# Antibody variants against ribosomal protein bL21

The target is large ribosomal subunit protein bL21 from Neorickettsia.

Target sequence: MLAVVEQGSKQYLVRKGQVISVEKISAEPGKEVEISCVKCVLDEEARPHFGVGTVKAKVLAQERGEKLVIFKKRRRKNSRRRNGHRQYVTILRVTDVTL

Starting heavy (HC) and light (LC) variable domains, each numbered sequentially: VH: EVQLVESGGGLIQPGGSLRLSCVVSGFTFDDYSMSWIRQAPGKGLEWVSVIYVMGVTDYADSVKGRFTISRDSSQNTLYLQMNSLRAEDTAVYYCARYYFYFSAWGQGTLVTVSS VL: DIQMTQSPSPLSASVGDRVTITCQASQDVSGRLNWYQQKPGKAPKLLIHDASSLHAGVPSRFSGSGSGTDFTFTISSLQPEDIATYYCQQSNFYPLTFGGGTKVEIK

Modelled complex:
């Protein structure tokens, strides 16, 4: 079972067990959260179900973006280009996708 | 220089317990997730466990409930507590630094579980 | 669990040959696909992360490409020191999984 979820300005195609890095969600590491914006769920036959379904995920970490990418971009692009380059991300493991 | 040094491997009977250690240096331990990976003799690589910086953990199904990953920031050391050992746990155990890929690996420590 | 299928295994080639190894995932891994080299008796070493990113200090003869479920690892000109087993590994799903490995040998 597969879901399209939205967090911040981005959409993610997810299924149980998947690890994603999303715009910050205010939750403690170790907590399970319900993703608030589920666009659709694709059932086992890939049939879409819009506006229904539940996606739960465990918060694995609260981090500043990928450390290597951030340091490399700062050296090449000047650290003053965009304040948003340094935003925190939340690392999630999808624990459940249900219709 | 990034270094990861495993220890604590050895020969143990089925049902026994063993604790592996991995001492790290050359990077800020508290900034990185850490993982254990194992390799049975003559076989491929198998992920065992991960621990994130703030202590969130996950495990392969084959070791859940028997193995416990932990970290001690004051000692720059990663641990794997292995209980209820089985013959199928026989492998070289590697510790590794993890952030969506295993960027640095230790040399490994051999665990042999045999009657 | 995500099955990772590598081919060929084993692979024989001559020094100077272009070597290509494929890795197929049972599901889309969103480019979270890494390649490691393991020489006999040694620990694995990261070569390529996130499908195509060359890890620091890795010679440029190594490269990776692909997306979705189909990934390719290439050695542009095989050197004697490249004799090893190569593993793909996905980080998009727990449990993290490795391919079965491809042993590269000299003809």
């Amino acid at each position: 079972m597969l879901a399209v979820v939205e967090q911040g300005s981005k959409q993610y195609l997810v299924r149980k067990g998947q690890v994603i890095s999303v715009e910050k969600i205010s939750a403690e590491p170790g907590k399970e959260v319900e993703i608030s914006c589920v666009k659709c769920v694709l059932d086992e036959e890939a049939r879409p179900h819009f506006g229904v379904g539940t996606v739960k995920a465990k918060v694995l970490a609260q981090e500043r973006g990928e450390k290597l990418v951030i340091f490399k971009k700062r050296r090449r692009k000047n650290s003053r280009r965009r304040n948003g380059h340094r935003q925190y991300v939340t690392i999630l493991r999808v624990t459940d996708v249900t219709l | 220089e990034v270094q990861l040094v495993e220890s604590g491997g050895g020969l143990i009977q089925p049902g026994g317990s063993l604790r592996l250690s991995c001492v790290v240096s050359g990077f800020t331990f508290d900034d990185y997730s850490m993982s254990w990976i194992r390799q049975a003799p003559g076989k491929g690589l198998e992920w065992v466990s991960v621990i994130y910086v703030m202590g969130v953990t996950d495990y392969a199904d084959s070791v859940k409930g028997r193995f416990t990953i932990s970290r001690d920031s004051s000692q720059n050391t990663l641990y794997l507590q292995m209980n209820s050992l089985r013959a199928e746990d026989t492998a070289v155990y590697y510790c590794a630094r993890y952030y969506f890929y295993f960027s640095a690996w230790g040399q490994g420590t051999l665990v042999t579980v045999s009657s | 669990d995500i099955q990772m299928t590598q081919s060929p295994s084993p692979l024989s080639a001559s020094v100077g040959d272009r070597v290509t190894i494929t890795c197929q995932a049972s599901q889309d891994v969103s480019g979270r696909l890494n390649w490691y080299q393991q020489k006999p008796g040694k620990a694995p070493k990261l070569l390529i992360h996130d499908a195509s990113s060359l890890h620091a200090g890795v010679p440029s003869r190594f490269s990776g490409s692909g997306s979705g479920t189909d990934f390719t690892f290439t050695i542009s000109s095989l050197q004697p020191e490249d004799i090893a087993t190569y593993y793909c590994q996905q980080s998009n799903f727990y449990p993290l999984t490795f391919g079965g490995g491809t042993k590269v040998e000299i003809k």

All structures and binding outcomes here are computed predictions, not measurements.

## 1. HC Tyr101 to Arg

HC Tyr101, in CDR-H3, has no steady contact with the target. What happens when it becomes Arg?

Predicted affinity increases, and this variant becomes the incumbent, the design to beat. Arg101 makes no steady contact either, but the pose shifts and LC Arg32 gains a hydrogen bond to the backbone of target Val19. The benefit is probably indirect.

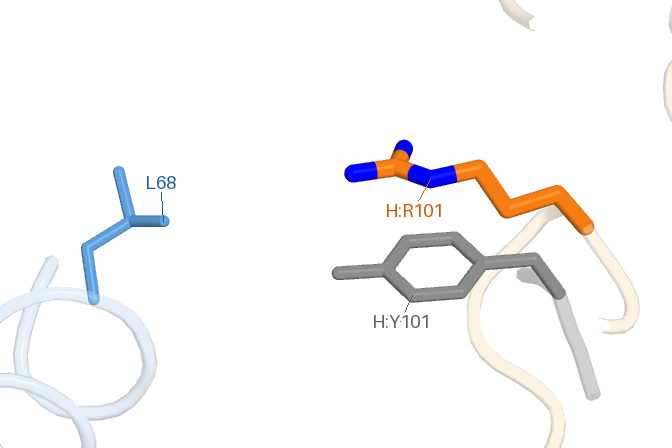
HC Tyr101 to Arg beside target Leu68, with the old side chain gray, the new one orange and target residues blue. Throughout, dashed lines are the polar contacts of just the one model drawn; the description keeps to bonds found in a majority of the models.

## 2. HC Phe27 to Ala, HC Asp31 to Phe

Neither CDR-H1 residue steadily touches the target. Does changing both matter?

The variant is inferior by the score. Neither replacement gains a steady contact, so the interface offers no explanation. Removing Phe27 might weaken the loop's internal support.

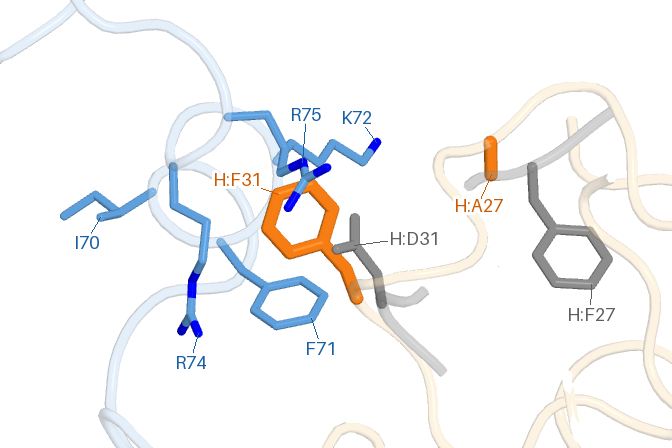
HC Phe27 to Ala and Asp31 to Phe, with target Ile70, Phe71, Lys72, Arg74 and Arg75.

## 3. HC Tyr99 to Phe, LC Phe93 to Tyr

HC Tyr99 in CDR-H3 rests against target Glu63, while LC Phe93 in CDR-L3 covers target Arg15, Gly17 and Gln18. What follows when one loses a hydroxyl and the other gains one?

Predicted affinity is about the same, and the incumbent stays. Tyr93 keeps the same partners, while Phe99 moves to target Gly65, Glu66, Val89 and Ile91. In the shifted pose, HC Ser33 and Tyr52 gain contacts as LC Gln27 and Arg32 lose theirs, perhaps an even trade.

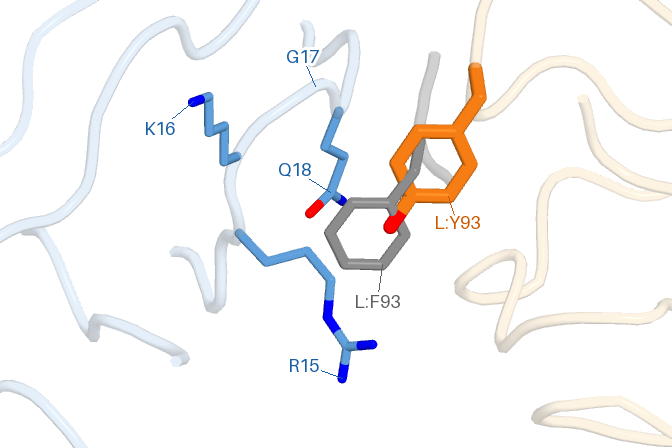
LC Phe93 to Tyr, with target Arg15, Lys16, Gly17 and Gln18.

## 4. HC Asp31 to Ser, HC Ser33 to Asp, LC Tyr94 to Lys

The two HC residues lack steady contacts. LC Tyr94 in CDR-L3 lies against target Val19 and Arg93 and forms a backbone hydrogen bond with target Gly17. How does this combination fare?

It is far less likely to bind, by the model, and cannot be placed reliably on the target. Lys94 could be repelled by target Arg93, although the three changes cannot be separated.

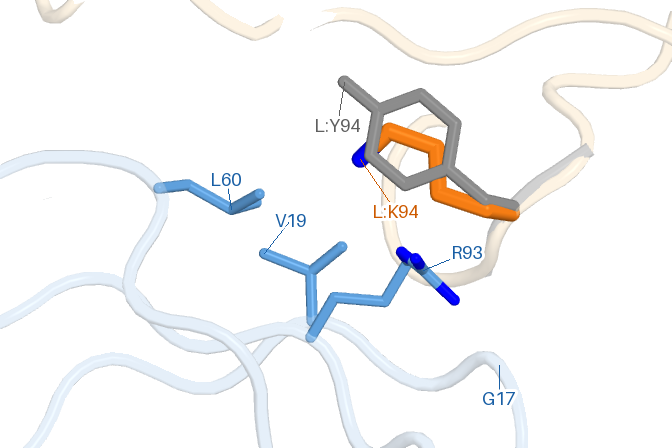
LC Tyr94 to Lys, overlaid on the incumbent's pose, with target Gly17, Val19, Leu60 and Arg93.

## 5. HC Tyr32 to Ile, LC Gln27 to Asp, LC Asn92 to Asp

HC Tyr32 has no steady partner. LC Gln27 in CDR-L1 touches and hydrogen-bonds to target Arg15, and LC Asn92 in CDR-L3 pairs backbones with target Val19. What do these changes bring?

They are predicted to destabilize the complex. Yet in the shifted pose Asp27 forms a salt bridge with target Arg15, and Asp92 keeps the backbone pairing while hydrogen-bonding to target Gln18. The contacts do not explain the decline; stripping water from the new charges may cost more than they return.

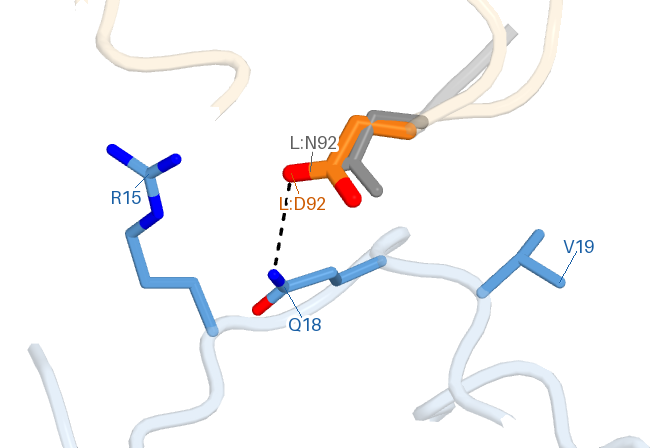
LC Asn92 to Asp, with target Arg15, Gln18 and Val19.

## 6. HC Thr28 to Ser, HC Asp31 to Leu, LC Tyr94 to Pro

The HC pair makes no steady contact, while LC Tyr94 engages target Gly17, Val19 and Arg93. How does this set compare with the incumbent?

Predicted affinity decreases. Pro94 still meets target Val19 and Arg93, adding a backbone hydrogen bond to the latter, but the bond to Gly17 disappears. The pose shifts, giving HC Val53 and Tyr99 new contacts and costing LC Arg32 its hydrogen bond. Proline's missing backbone NH may contribute, though no change is tested alone.

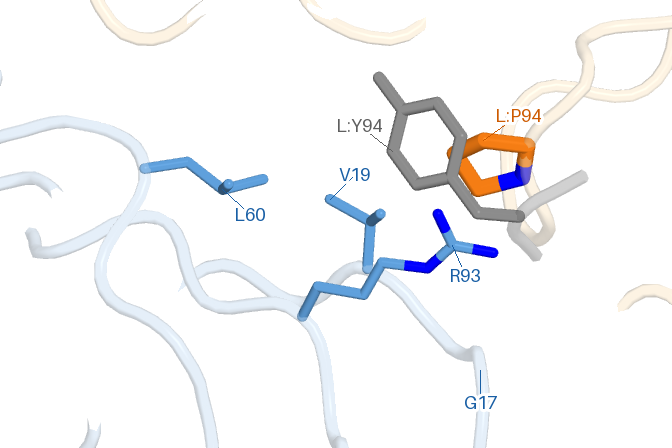
LC Tyr94 to Pro, with target Gly17, Val19, Leu60 and Arg93.

## 7. HC Asp58 to Glu, LC Phe93 to Tyr

HC Asp58 in CDR-H2 forms a salt bridge with target Arg93, and LC Phe93 covers target Arg15, Gly17 and Gln18. What comes of slightly enlarging both?

The variant is superior by the score and becomes the incumbent. Glu58 bridges target Lys58 as well as Arg93 and leans on Leu60, while Tyr93 keeps its partners. HC Thr57 gains a backbone hydrogen bond to target Lys58, and HC Val56 reaches target Gly30. Glutamate's longer reach may help, but the gain belongs to the pair.

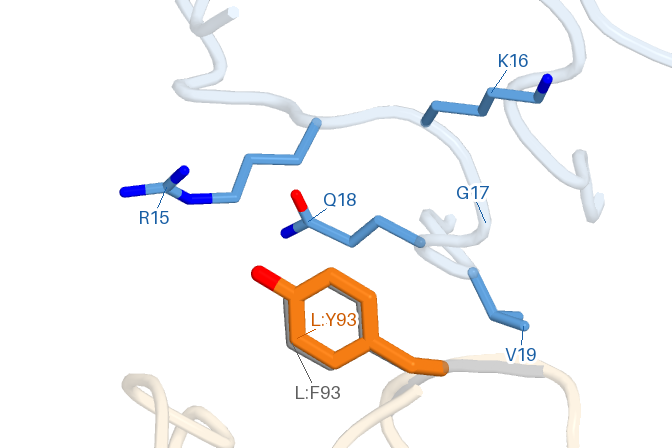
LC Phe93 to Tyr, with target Arg15 through Val19.

## 8. HC Thr57 to Trp

HC Thr57 in CDR-H2 hydrogen-bonds to target Lys58 through its backbone. Does the side chain matter here?

Predicted affinity decreases sharply. Trp57 only grazes target Lys58, and the hydrogen bond is gone. The bulky ring probably disturbs how the loop sits.

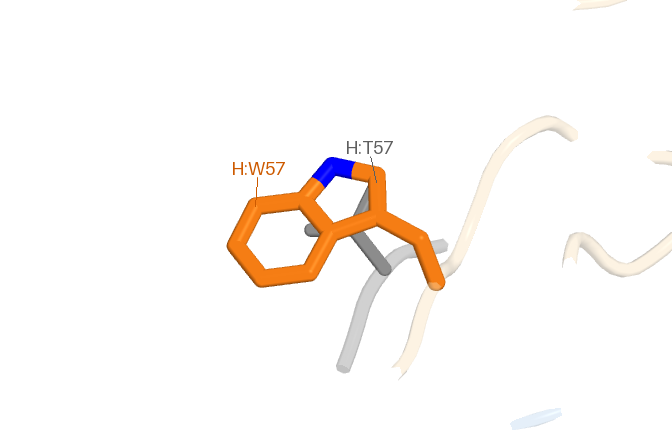
HC Thr57 to Trp, with no target residue near enough to draw.

## 9. HC Val56 to Ala

HC Val56 in CDR-H2 nestles against target Pro29, Gly30 and Leu60. What does trimming it do?

The change is predicted to destabilize the complex. Ala56 reaches only Leu60, suggesting that valine's branched side chain is needed to cover this nonpolar patch.

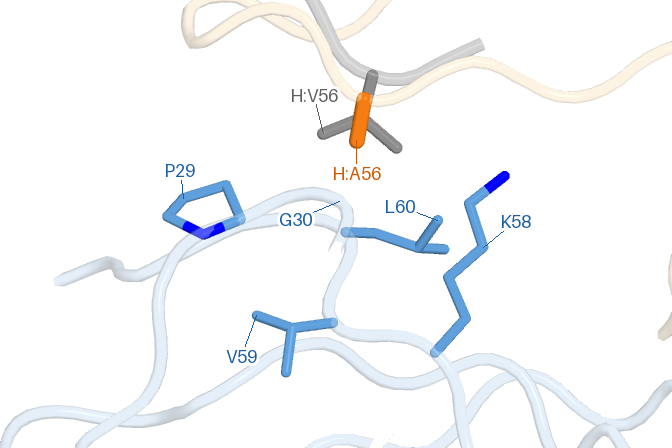
HC Val56 to Ala, with target Pro29, Gly30, Lys58, Val59 and Leu60.

## 10. HC Tyr52 to Arg

HC Tyr52 in CDR-H2 lies against target Leu60. How does Arg compare?

By the model, the variant is much less likely to bind, and no dependable pose emerges. A flexible, charged side chain is probably a poor substitute for a ring on this hydrophobic surface.

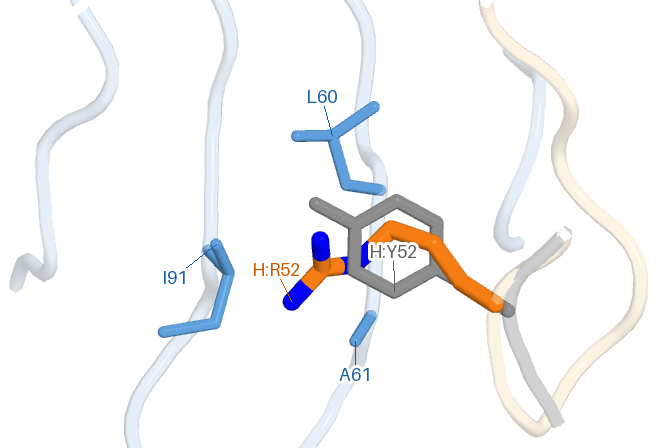
HC Tyr52 to Arg, overlaid on the incumbent's pose, with target Leu60, Ala61 and Ile91.

## 11. HC Met54 to Gln, LC Val29 to Ile, LC Ser30 to Gly

HC Met54 in CDR-H2 touches target Pro29, while the two CDR-L1 residues have no steady contacts. What is their combined effect?

The changes are predicted to stabilize the complex, making this variant the incumbent. Gln54 keeps Pro29 and hydrogen-bonds to the backbone of target Gln62; the LC pair still makes no steady contact. As the pose shifts, HC Tyr52 gains target Ile91, HC Phe100 gains target Ile20, and HC Tyr99 hydrogen-bonds to target Ser21. These gains apparently outweigh the lost contacts with target Gly30 and Lys58.

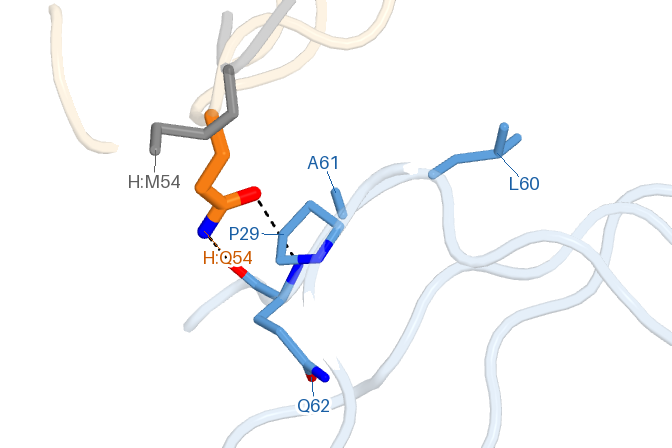
HC Met54 to Gln, with target Pro29, Leu60, Ala61 and Gln62.

## 12. HC Glu58 to Asp

HC Glu58 now forms a salt bridge only with target Arg93. Does its length matter?

Predicted affinity is essentially unchanged, and the incumbent keeps Glu58. Asp58 makes the same bridge, so either acid seems sufficient in this pose.

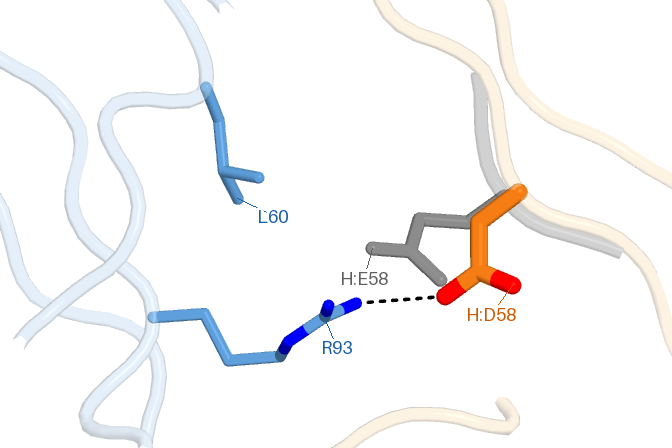
HC Glu58 to Asp, with target Leu60 and Arg93.

## 13. HC Ser33 to Leu, HC Gln54 to Met, HC Glu58 to Tyr

HC Ser33 brushes target Glu63, HC Gln54 engages target Pro29 and Gln62, and HC Glu58 pairs with target Arg93. What happens when all three become less polar?

The variant is far inferior by the score and has no trustworthy pose. Earlier incumbents tolerated Met54, so losing the salt bridge or crowding position 33 seems a likelier cause.

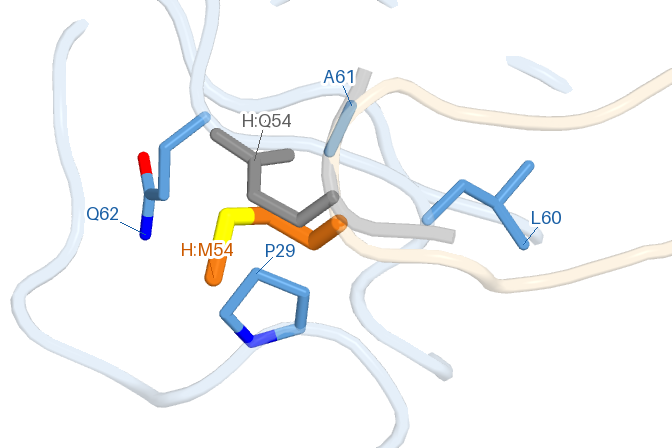
HC Gln54 to Met, overlaid on the incumbent's pose, with target Pro29, Leu60, Ala61 and Gln62.

## 14. HC Gln54 to Lys, LC Ile29 to Val

HC Gln54 touches target Pro29 and hydrogen-bonds to the backbone of target Gln62, while LC Ile29 has no steady partner. How do Lys and Val perform?

Predicted affinity decreases greatly. Lys54 retains only Pro29, and Val29 makes no steady contact. The pose shifts, restoring the bonds to target Lys58 but losing variant 11's gains at target Ile20, Ser21 and Ile91. This suggests that Gln54 helps set the pose, though the LC change may also contribute.

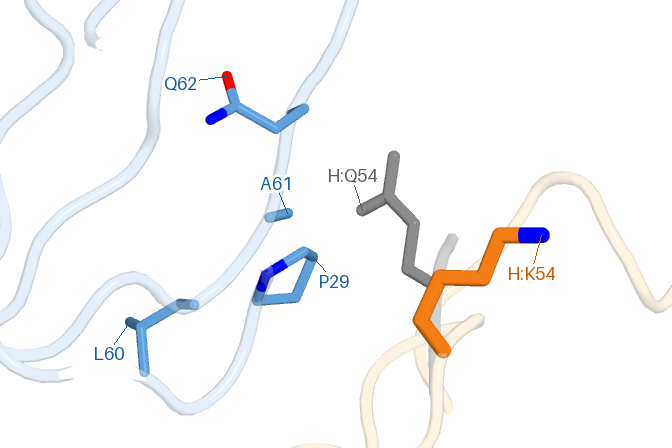
HC Gln54 to Lys, with target Pro29, Leu60, Ala61 and Gln62.

## 15. LC Ser91 to Gly

LC Ser91 in CDR-L3 only skims target Val19. What does removing its side chain do?

The variant is less likely to bind, by the model. Gly91 has no steady contact, and HC Tyr52 loses target Ile91, although LC Arg32 regains its hydrogen bond to target Val19. Glycine may leave the loop too flexible.

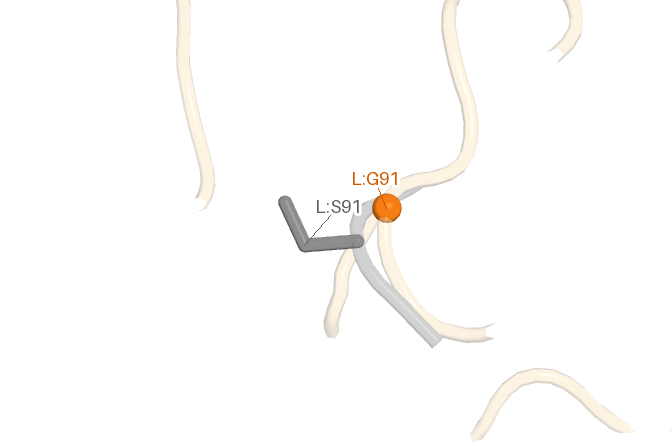
LC Ser91 to Gly, with no target residue close enough to show.

## What this target wants from a binder

Variant 11 is the best overall, far superior to the start by the score and with a confidently predicted interface. It carries HC Gln54, Glu58 and Arg101, and LC Ile29, Gly30 and Tyr93.

Final sequences: VH: EVQLVESGGGLIQPGGSLRLSCVVSGFTFDDYSMSWIRQAPGKGLEWVSVIYVQGVTEYADSVKGRFTISRDSSQNTLYLQMNSLRAEDTAVYYCARYYFRFSAWGQGTLVTVSS VL: DIQMTQSPSPLSASVGDRVTITCQASQDIGGRLNWYQQKPGKAPKLLIHDASSLHAGVPSRFSGSGSGTDFTFTISSLQPEDIATYYCQQSNYYPLTFGGGTKVEIK

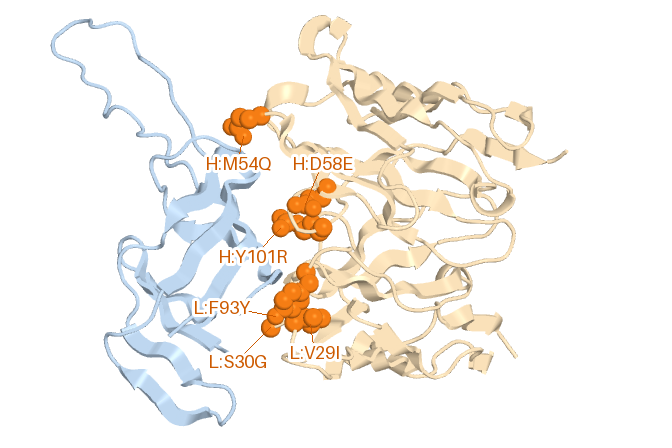
The final complex, with the target pale blue, the binder pale orange and side chains that differ from the start as orange spheres.

The predictions favor hydrophobic cover for the target's strands: aromatic HC Tyr52 on Leu60, Ala61 and Ile91, branched HC Val56 on Pro29 and Leu60, and HC Phe100 on Val19, Ile20, Ser21 and Ile91. Around this core they favor an acid at HC 58 facing target Arg93, a neutral amide at HC 54 for the backbone of target Gln62, and HC Tyr99 hydrogen-bonding to target Ser21.

In CDR-L3, the favored arrangement pairs the LC Asn92 backbone with target Val19, lays a ring at LC 93 over target Arg15, Gly17 and Gln18, and keeps LC Tyr94 against Val19.

The predictions argue against Arg at HC 52, Ala at HC 56, Trp at HC 57 and Gly at LC 91. Lys at HC 54 and Lys or Pro at LC 94 are also suspect, though tested only alongside other changes. Extra polar contacts alone do not guarantee higher predicted affinity.